# Nanobody design against a Cohnella xylanilytica CBM6 protein

The target is a carbohydrate-binding protein with a CBM6 domain from Cohnella xylanilytica.

Target sequence (possibly one domain of the protein): MQTAYLKTDGGVSGEFSQSLTLAAGTYKLSFKAAQRASFGGVQSFNVLFDNAAIGTFTPASGTFATYTTNSSAATAGSHTIKFAATTTTGDNTAFIDDIVIGAA

Starting nanobody (numbered sequentially, not by an antibody scheme): QVQLVESGGGLVQPGGSLRLSCAASGFIFSDYNVNWYRQVPGQGLEWVTSITNTGRTNYADSVKGRFTVSRDNPKSTVSLQMNSLKPEDTGVYYCMAIHAKDMYDEHWGQGTQVTVSS

Predicted starting complex, target first:
């Protein structure tokens, strides 16, 4: 997975989504995330699995660290993950990398 | 006309309880997941809890064991029971209903204020 970013810009909060094909089971997402070094701006984001929120995250610093969501049950087939920025003010950016889905 | 209306907010002392309600109309509620968020002044929206259209629940670690979400599909409502409230739980609480399969079909309530203060 390439590095993705979530940006709040002019009151508009960014988001991205990705489709996955999964066997039936219970899953958690893990990912690395960091803030862009900035003048005190802080980006937070929600993570959704099939449009059900499974975590909110605020990366602690400009250094990448690993974050893990709550679990979600999945049927076999296609599923969607979404990362959605939660801040609506300032010039805030978070970087997200190494998204991995694993059996819980 | 699609509507989501939160109610039940108020002022409560630490250790107290509140029960929020989210009442839906104008769409097939049983096809929708419901997510609860809260907004603390100066911060973005923080996820609190989710309940899927099939009744499966998830909770943020900060509220697990204190908050309980439930839904009543025939009445098109979701309830959030909040026990053992802390000052950190203060904020505007929003319910958001989103179609379980359609990423672009979401509806937001206007929010209800919860204040936990001694």
């Amino acid at each position: 997975m390439q590095t993705a970013y979530l940006k709040t810009d002019g009151g508009v909060s960014g988001e991205f989504s990705q489709s996955l094909t999964l066997a039936a089971g219970t899953y958690k997402l893990s990912f690395k995330a960091a803030q862009r070094a900035s003048f005190g701006g802080v980006q937070s984001f929600n993570v959704l699995f099939d449009n059900a929120a499974i975590g909110t995250f605020t990366p602690a610093s400009g250094t990448f660290a690993t974050y893990t969501t709550n679990s979600s049950a999945a049927t076999a087939g296609s599923h969607t993950i979404k990362f959605a920025a939660t801040t609506t003010t300032g010039d805030n950016t978070a970087f997200i990398d190494d998204i991995v889905i694993g059996a819980a | 006309q699609v509507q989501l209306v939160e109610s039940g907010g108020g002022l409560v002392q630490p250790g107290g309880s509140l029960r929020l309600s989210c009442a839906a109309s104008g769409f097939i509620f049983s096809d929708y997941n419901v997510n609860w968020y809260r907004q603390v002044p100066g911060q973005g929206l923080e996820w609190v809890t989710s309940i899927t259209n099939t009744g499966r629940t998830n909770y943020a670690d900060s509220v697990k064991g204190r908050f309980t979400v439930s839904r009543d599909n025939p009445k098109s409502t979701v309830s959030l029971q909040m026990n053992s409230l802390k000052p950190e739980d203060t904020g505007v609480y929003y319910c958001m209903a989103i179609h379980a399969k359609d990423m672009y079909d979401e509806h937001w309530g206007q929010g209800t204020q919860v204040t936990v203060s001694s």

All structures and binding effects here are model predictions, and experiments might show something different.

## Round 1: asparagine 35 to threonine

The nanobody's Asn35, in CDR1, hydrogen-bonds to the backbone of target Asn51 and Ala53. Changing it to threonine is predicted to be damaging, and the starting design remains the current lead. The variant has no reliable binding pose, perhaps because a shorter, branched side chain cannot bridge both backbone sites.

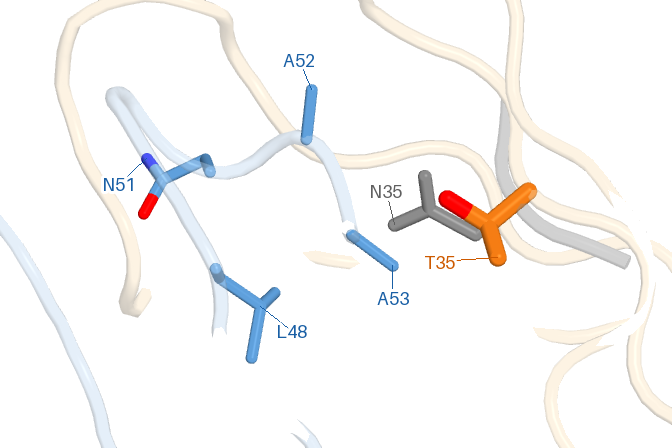
Asparagine 35 to threonine, with the old side chain in gray, the new one in orange and target Leu48, Asn51, Ala52 and Ala53 in blue. In every panel, a dashed line is a polar contact in that particular model; the discussion ignores those that don't recur across predictions.

## Round 2: serine 50 to tyrosine

Ser50 in CDR2 forms a hydrogen bond with the backbone of target Ala53. The tyrosine variant underperforms in silico and is set aside. It cannot be placed on the target with confidence, and a large ring probably has no room so close to the target strand.

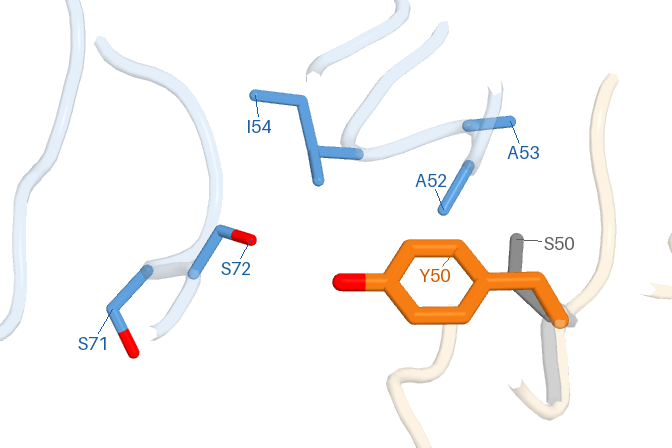
Serine 50 to tyrosine, overlaid on the earlier pose near target Ala52, Ala53, Ile54, Ser71 and Ser72.

## Round 3: alanine 100 to aspartate

Ala100 in CDR3 only grazes target Asp50 and Asn51. Aspartate here is predicted to be advantageous, and this variant becomes the current lead. The new side chain is just as peripheral, although the nanobody's Ser50 now packs against target Ala52. The local contacts do not explain the gain, which may be an indirect effect on how the loop sits.

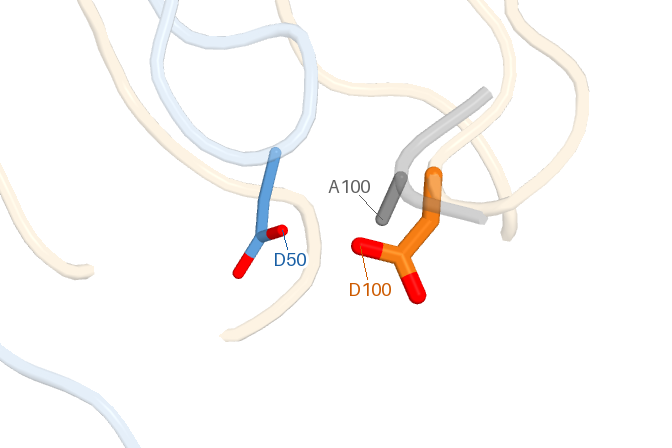
Alanine 100 to aspartate, beside target Asp50.

## Round 4: asparagine 33 to arginine

In CDR1, Asn33 hydrogen-bonds to the backbone of target Asp50. Arginine is predicted to weaken binding greatly, so asparagine stays. No dependable pose emerges. Although a positive charge might seem to suit a nearby aspartate, the original bond is to the backbone, and arginine is probably too long to reproduce it.

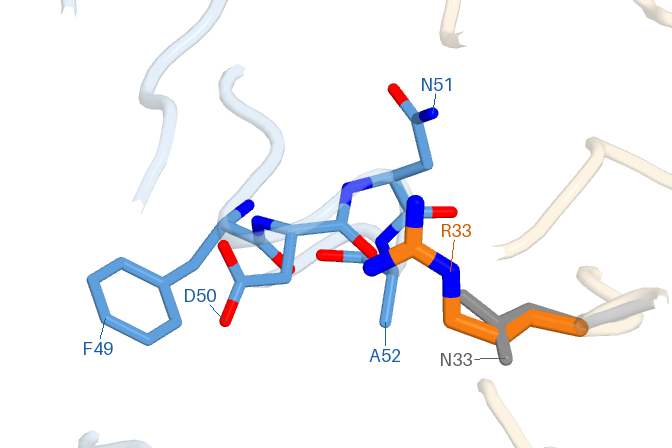
Asparagine 33 to arginine, overlaid on the earlier pose near target Phe49, Asp50, Asn51 and Ala52.

## Round 5: asparagine 33 to threonine

Threonine now replaces the same amide that bonds to the backbone of target Asp50. It underperforms the current lead by a wide margin in silico and is discarded. The pose is again uncertain, suggesting that being small and polar is not enough and that asparagine's particular reach and shape matter.

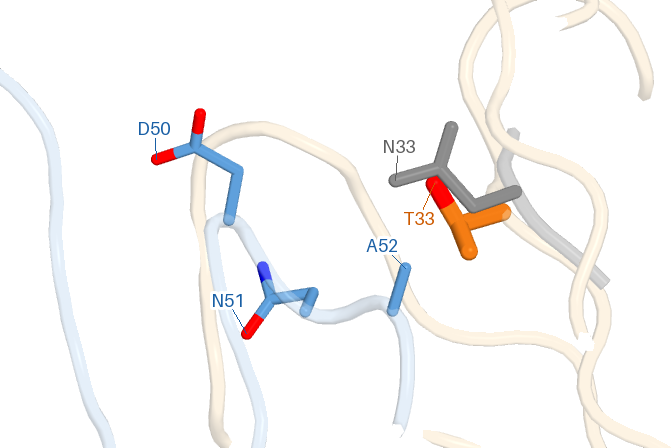
Asparagine 33 to threonine, near target Asp50, Asn51 and Ala52.

## Round 6: tyrosine 59 to leucine

Tyr59 in CDR2 uses its own backbone to hydrogen-bond with target Asn70. The mutation to leucine is predicted to be tolerated but brings no gain, so the current lead keeps tyrosine. Leu59 makes the same bond, which likely explains why the side chain matters little.

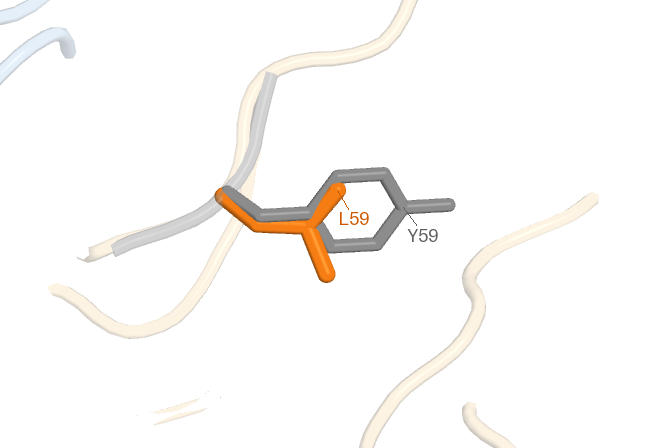
Tyrosine 59 to leucine, with no target residue close enough to be drawn.

## Round 7: isoleucine 98 to alanine

Ile98 in CDR3 rests against target Asn51. Trimming it to alanine is predicted to strengthen binding, and the mutation joins Asp100 in the current lead.

Ala98 still touches target Asn51, while packing shifts elsewhere. The nanobody's Asn33, Trp47 and Arg56 gain contact with target Ala52, Thr56 and Ser72, respectively. Its Asn35, Tyr37 and Leu45 stop packing on target Ala53, Asn46 and Thr86. Less bulk may let the nanobody settle at a more favorable angle.

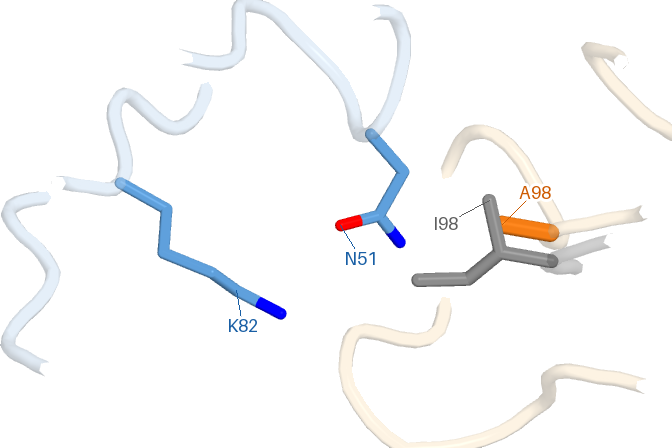
Isoleucine 98 to alanine, with target Asn51 and Lys82.

## Round 8: arginine 56 to tryptophan

Arg56 in CDR2 lies against target Ser71 and Ser72 and hydrogen-bonds to the Ser71 backbone. In silico, tryptophan outperforms it by a large margin and is carried forward. Trp56 retains these interactions and also covers target Thr26 and Ala73. Its broad, rigid ring probably suits this patch of small, uncharged residues, while the indole NH can still donate a hydrogen bond.

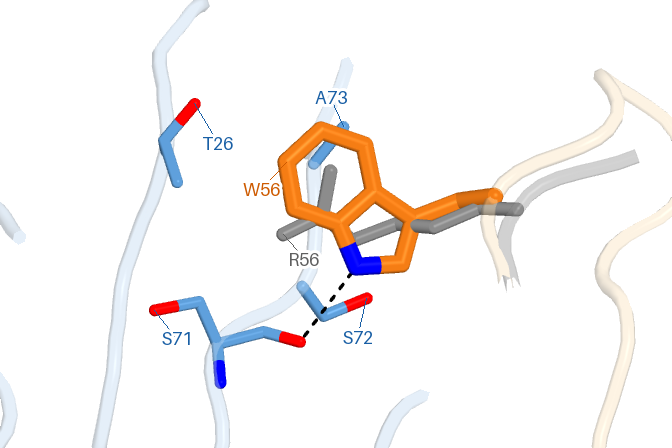
Arginine 56 to tryptophan, against target Thr26, Ser71, Ser72 and Ala73.

## Round 9: aspartate 100 to glutamate

The nanobody's Asp100 has only marginal contact with target Asp50. Lengthening it to glutamate leaves predicted binding about the same, and aspartate is retained. Glu100 brings its negative charge close to target Asp50, while the nanobody's Met103 picks up contact with target Lys82. The repulsion may be mild at the interface edge, or offset by the added packing.

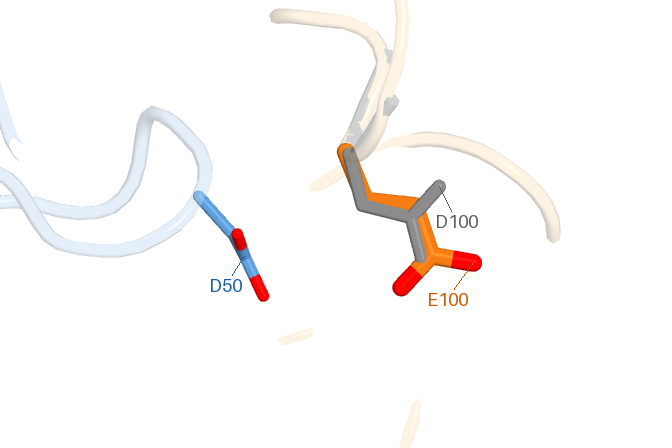
Aspartate 100 to glutamate, beside target Asp50.

## Round 10: asparagine 58 to glutamine

Asn58 in CDR2 packs against target Asn70 and hydrogen-bonds to the backbone of target Ser71. Glutamine is predicted to be highly damaging, so the current lead is unchanged.

Gln58 keeps the bond to target Ser71, forms one with Asn70 and touches Ile54, but the nanobody's Ser50 loses its packing on target Ala52. These contacts alone do not account for so large a drop. The extra methylene may push CDR2 out of its close fit.

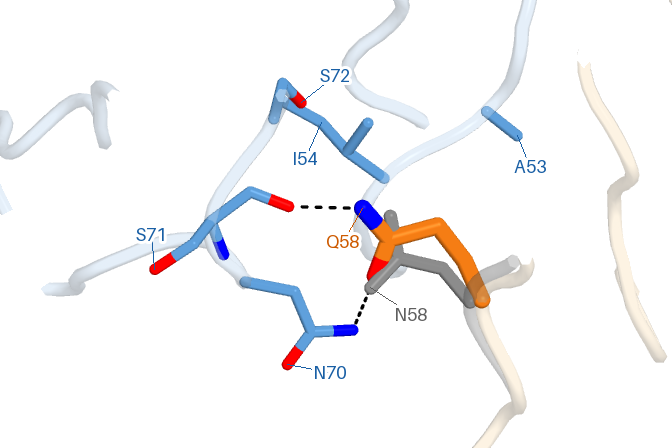
Asparagine 58 to glutamine, among target Ala53, Ile54, Asn70, Ser71 and Ser72.

## Round 11: serine 50 to glycine

In the current lead, Ser50 sits against target Ala52 and Ala53 and bonds to the Ala53 backbone. Removing its side chain is predicted to weaken binding sharply, and the mutation is dropped. The model finds no convincing pose. Glycine cannot crowd the target, so the likely cause is loss of the hydroxyl and its snug packing.

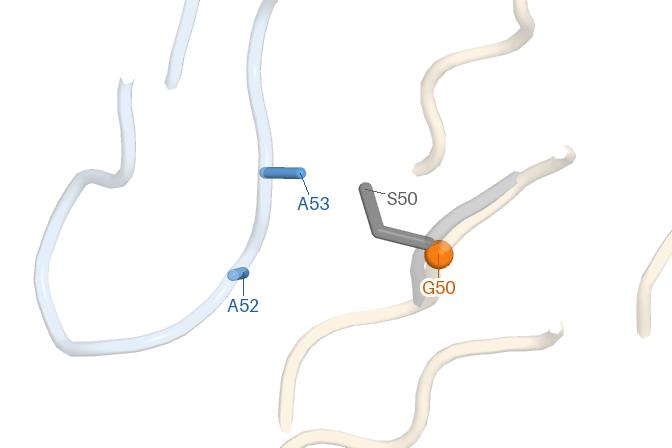
Serine 50 to glycine, overlaid on the earlier pose near target Ala52 and Ala53.

## Round 12: asparagine 58 to arginine

This mutation replaces the amide that meets target Asn70 and the Ser71 backbone with a long, charged side chain. The variant underperforms badly in silico and is not kept. Its placement on the target is unreliable. Taken with glutamine, this suggests that the site has little room for anything longer than asparagine.

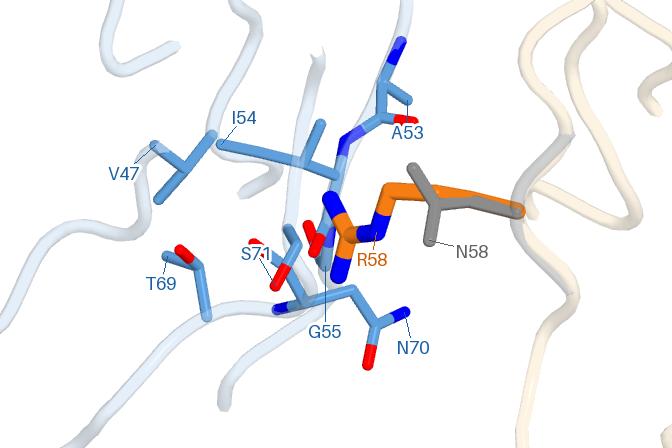
Asparagine 58 to arginine, overlaid on the earlier pose near target residues including Ile54, Asn70 and Ser71.

## Round 13: serine 50 to isoleucine

Isoleucine takes the place of the serine that contacts target Ala52 and bonds to the Ala53 backbone. It is predicted to be severely damaging, and serine stays. No well-defined pose results. Neighboring alanines might seem to invite a hydrophobic residue, but all three replacements point to a need for a small side chain that can hydrogen-bond.

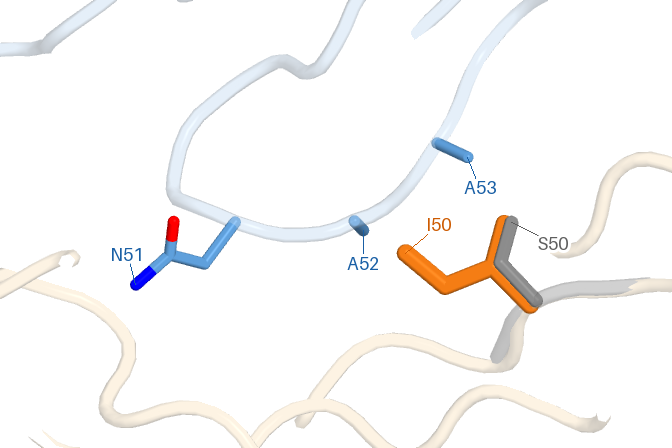
Serine 50 to isoleucine, overlaid on the earlier pose near target Asn51, Ala52 and Ala53.

## Round 14: tryptophan 56 to asparagine

Trp56 spans target Thr26, Ser71, Ser72 and Ala73, with a hydrogen bond to the Ser71 backbone. With asparagine, predicted binding weakens greatly, so the current lead stands. Asn56 merely brushes target Ala73. It appears too short either to cover the patch or to reach the backbone.

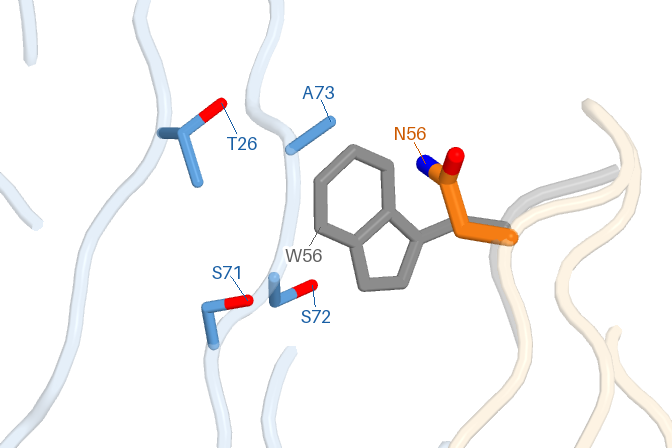
Tryptophan 56 to asparagine, facing target Thr26, Ser71, Ser72 and Ala73.

## Round 15: asparagine 58 to serine

Here a shorter polar residue replaces Asn58, the partner of target Asn70 and the Ser71 backbone. Serine is predicted to be tolerated, with no clear advantage, and is not adopted.

Ser58 gives up the bond to target Ser71 but forms one with target Asn70, as does the backbone of the nanobody's Tyr59. In CDR3, Met103 loses contact with target Asn51 and Thr80. The gains and losses may roughly balance, and the site seems to accept shortening more readily than lengthening.

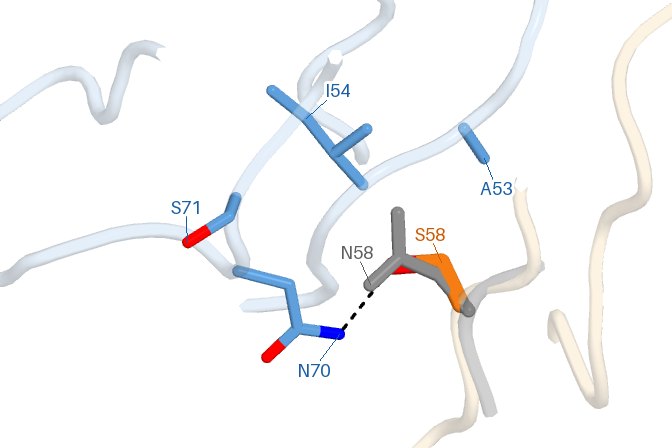
Asparagine 58 to serine, near target Ala53, Ile54, Asn70 and Ser71.

## Round 16: tryptophan 56 to methionine

A flexible hydrophobic chain replaces the ring that covers target Thr26 and Ser71 through Ala73. Methionine underperforms in silico, and tryptophan is kept. Met56 still packs along target Ser71, Ser72 and Ala73, but it misses Thr26 and loses the backbone hydrogen bond. Hydrophobic packing apparently recovers only part of what the indole provides.

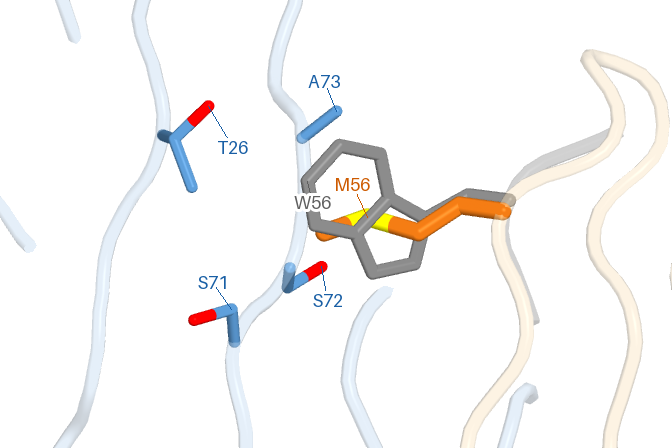
Tryptophan 56 to methionine, against target Thr26, Ser71, Ser72 and Ala73.

## Round 17: tryptophan 56 to glycine

Glycine removes the whole side chain that lies across target Thr26, Ser71, Ser72 and Ala73. This is predicted to weaken binding, and the current lead is retained. Gly56 makes no consistent target contact, and the nanobody's Met103 slips off target Asn51. The uncovered patch likely explains the loss, though the contacts do not show why glycine costs less than asparagine.

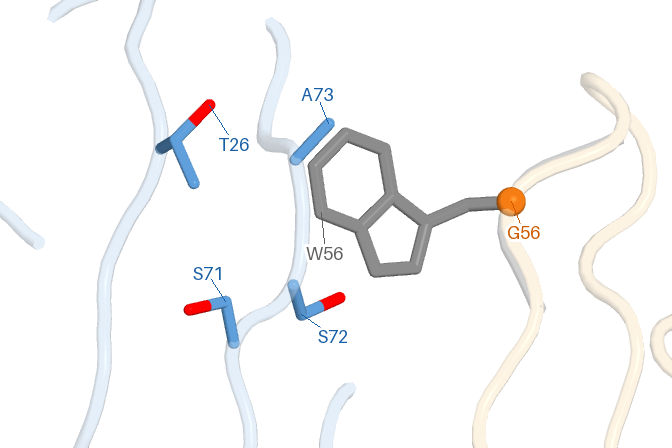
Tryptophan 56 to glycine, opposite target Thr26, Ser71, Ser72 and Ala73.

## Round 18: aspartate 100 to proline

The nanobody's Asp100 sits at the fringe of the interface, just grazing target Asp50. Proline performs about as well in silico, so aspartate remains. Pro100 packs against target Asp50, and the backbone of the nanobody's Tyr59 gains a bond to target Asn70. Because an uncharged residue does equally well, the earlier gain over alanine probably does not require a negative charge.

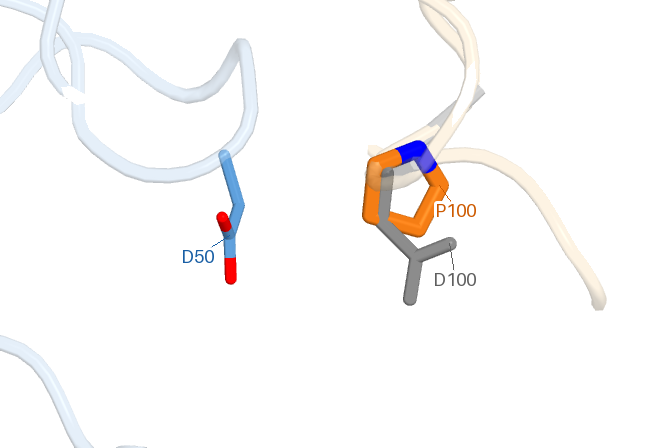
Aspartate 100 to proline, beside target Asp50.

## The final design

The best design is the lead from round 8, combining alanine 100 to aspartate, isoleucine 98 to alanine and arginine 56 to tryptophan. It far outperforms the starting nanobody in silico, and its interface is predicted with confidence.

Final sequence: QVQLVESGGGLVQPGGSLRLSCAASGFIFSDYNVNWYRQVPGQGLEWVTSITNTGWTNYADSVKGRFTVSRDNPKSTVSLQMNSLKPEDTGVYYCMAAHDKDMYDEHWGQGTQVTVSS

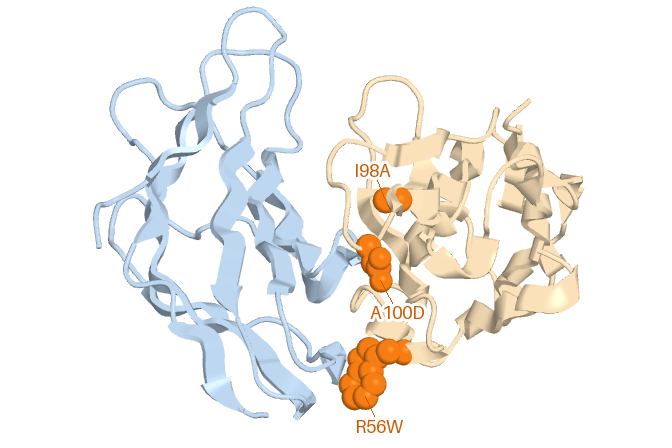
The final complex, with the target in pale blue, the nanobody in pale orange and the side chains that differ from the start as orange spheres.

## What this target wants from a binder

The predictions favor short polar side chains that hydrogen-bond to the target backbone where the Asp50–Asn51 loop runs into a strand. The nanobody's Asn33, Asn35 and Ser50 fill this role, and every replacement tried there loses a reliable pose. Its framework Trp47 and CDR3 residues His99 and Met103 add nearby contacts but were not varied.

At the patch formed by target Thr26 and Ser71 through Ala73, the predictions favor tryptophan at nanobody position 56, offering a broad face and a hydrogen-bond donor. Nanobody position 58 does best with a short polar residue, asparagine or serine, and position 98 prefers alanine to isoleucine. Position 59 accepts tyrosine or leucine, and position 100 accepts aspartate, glutamate or proline.

The changes to avoid, on these predictions, are altering the backbone-binding residues at nanobody positions 33, 35 and 50, lengthening the side chain at 58 and giving up the ring at 56.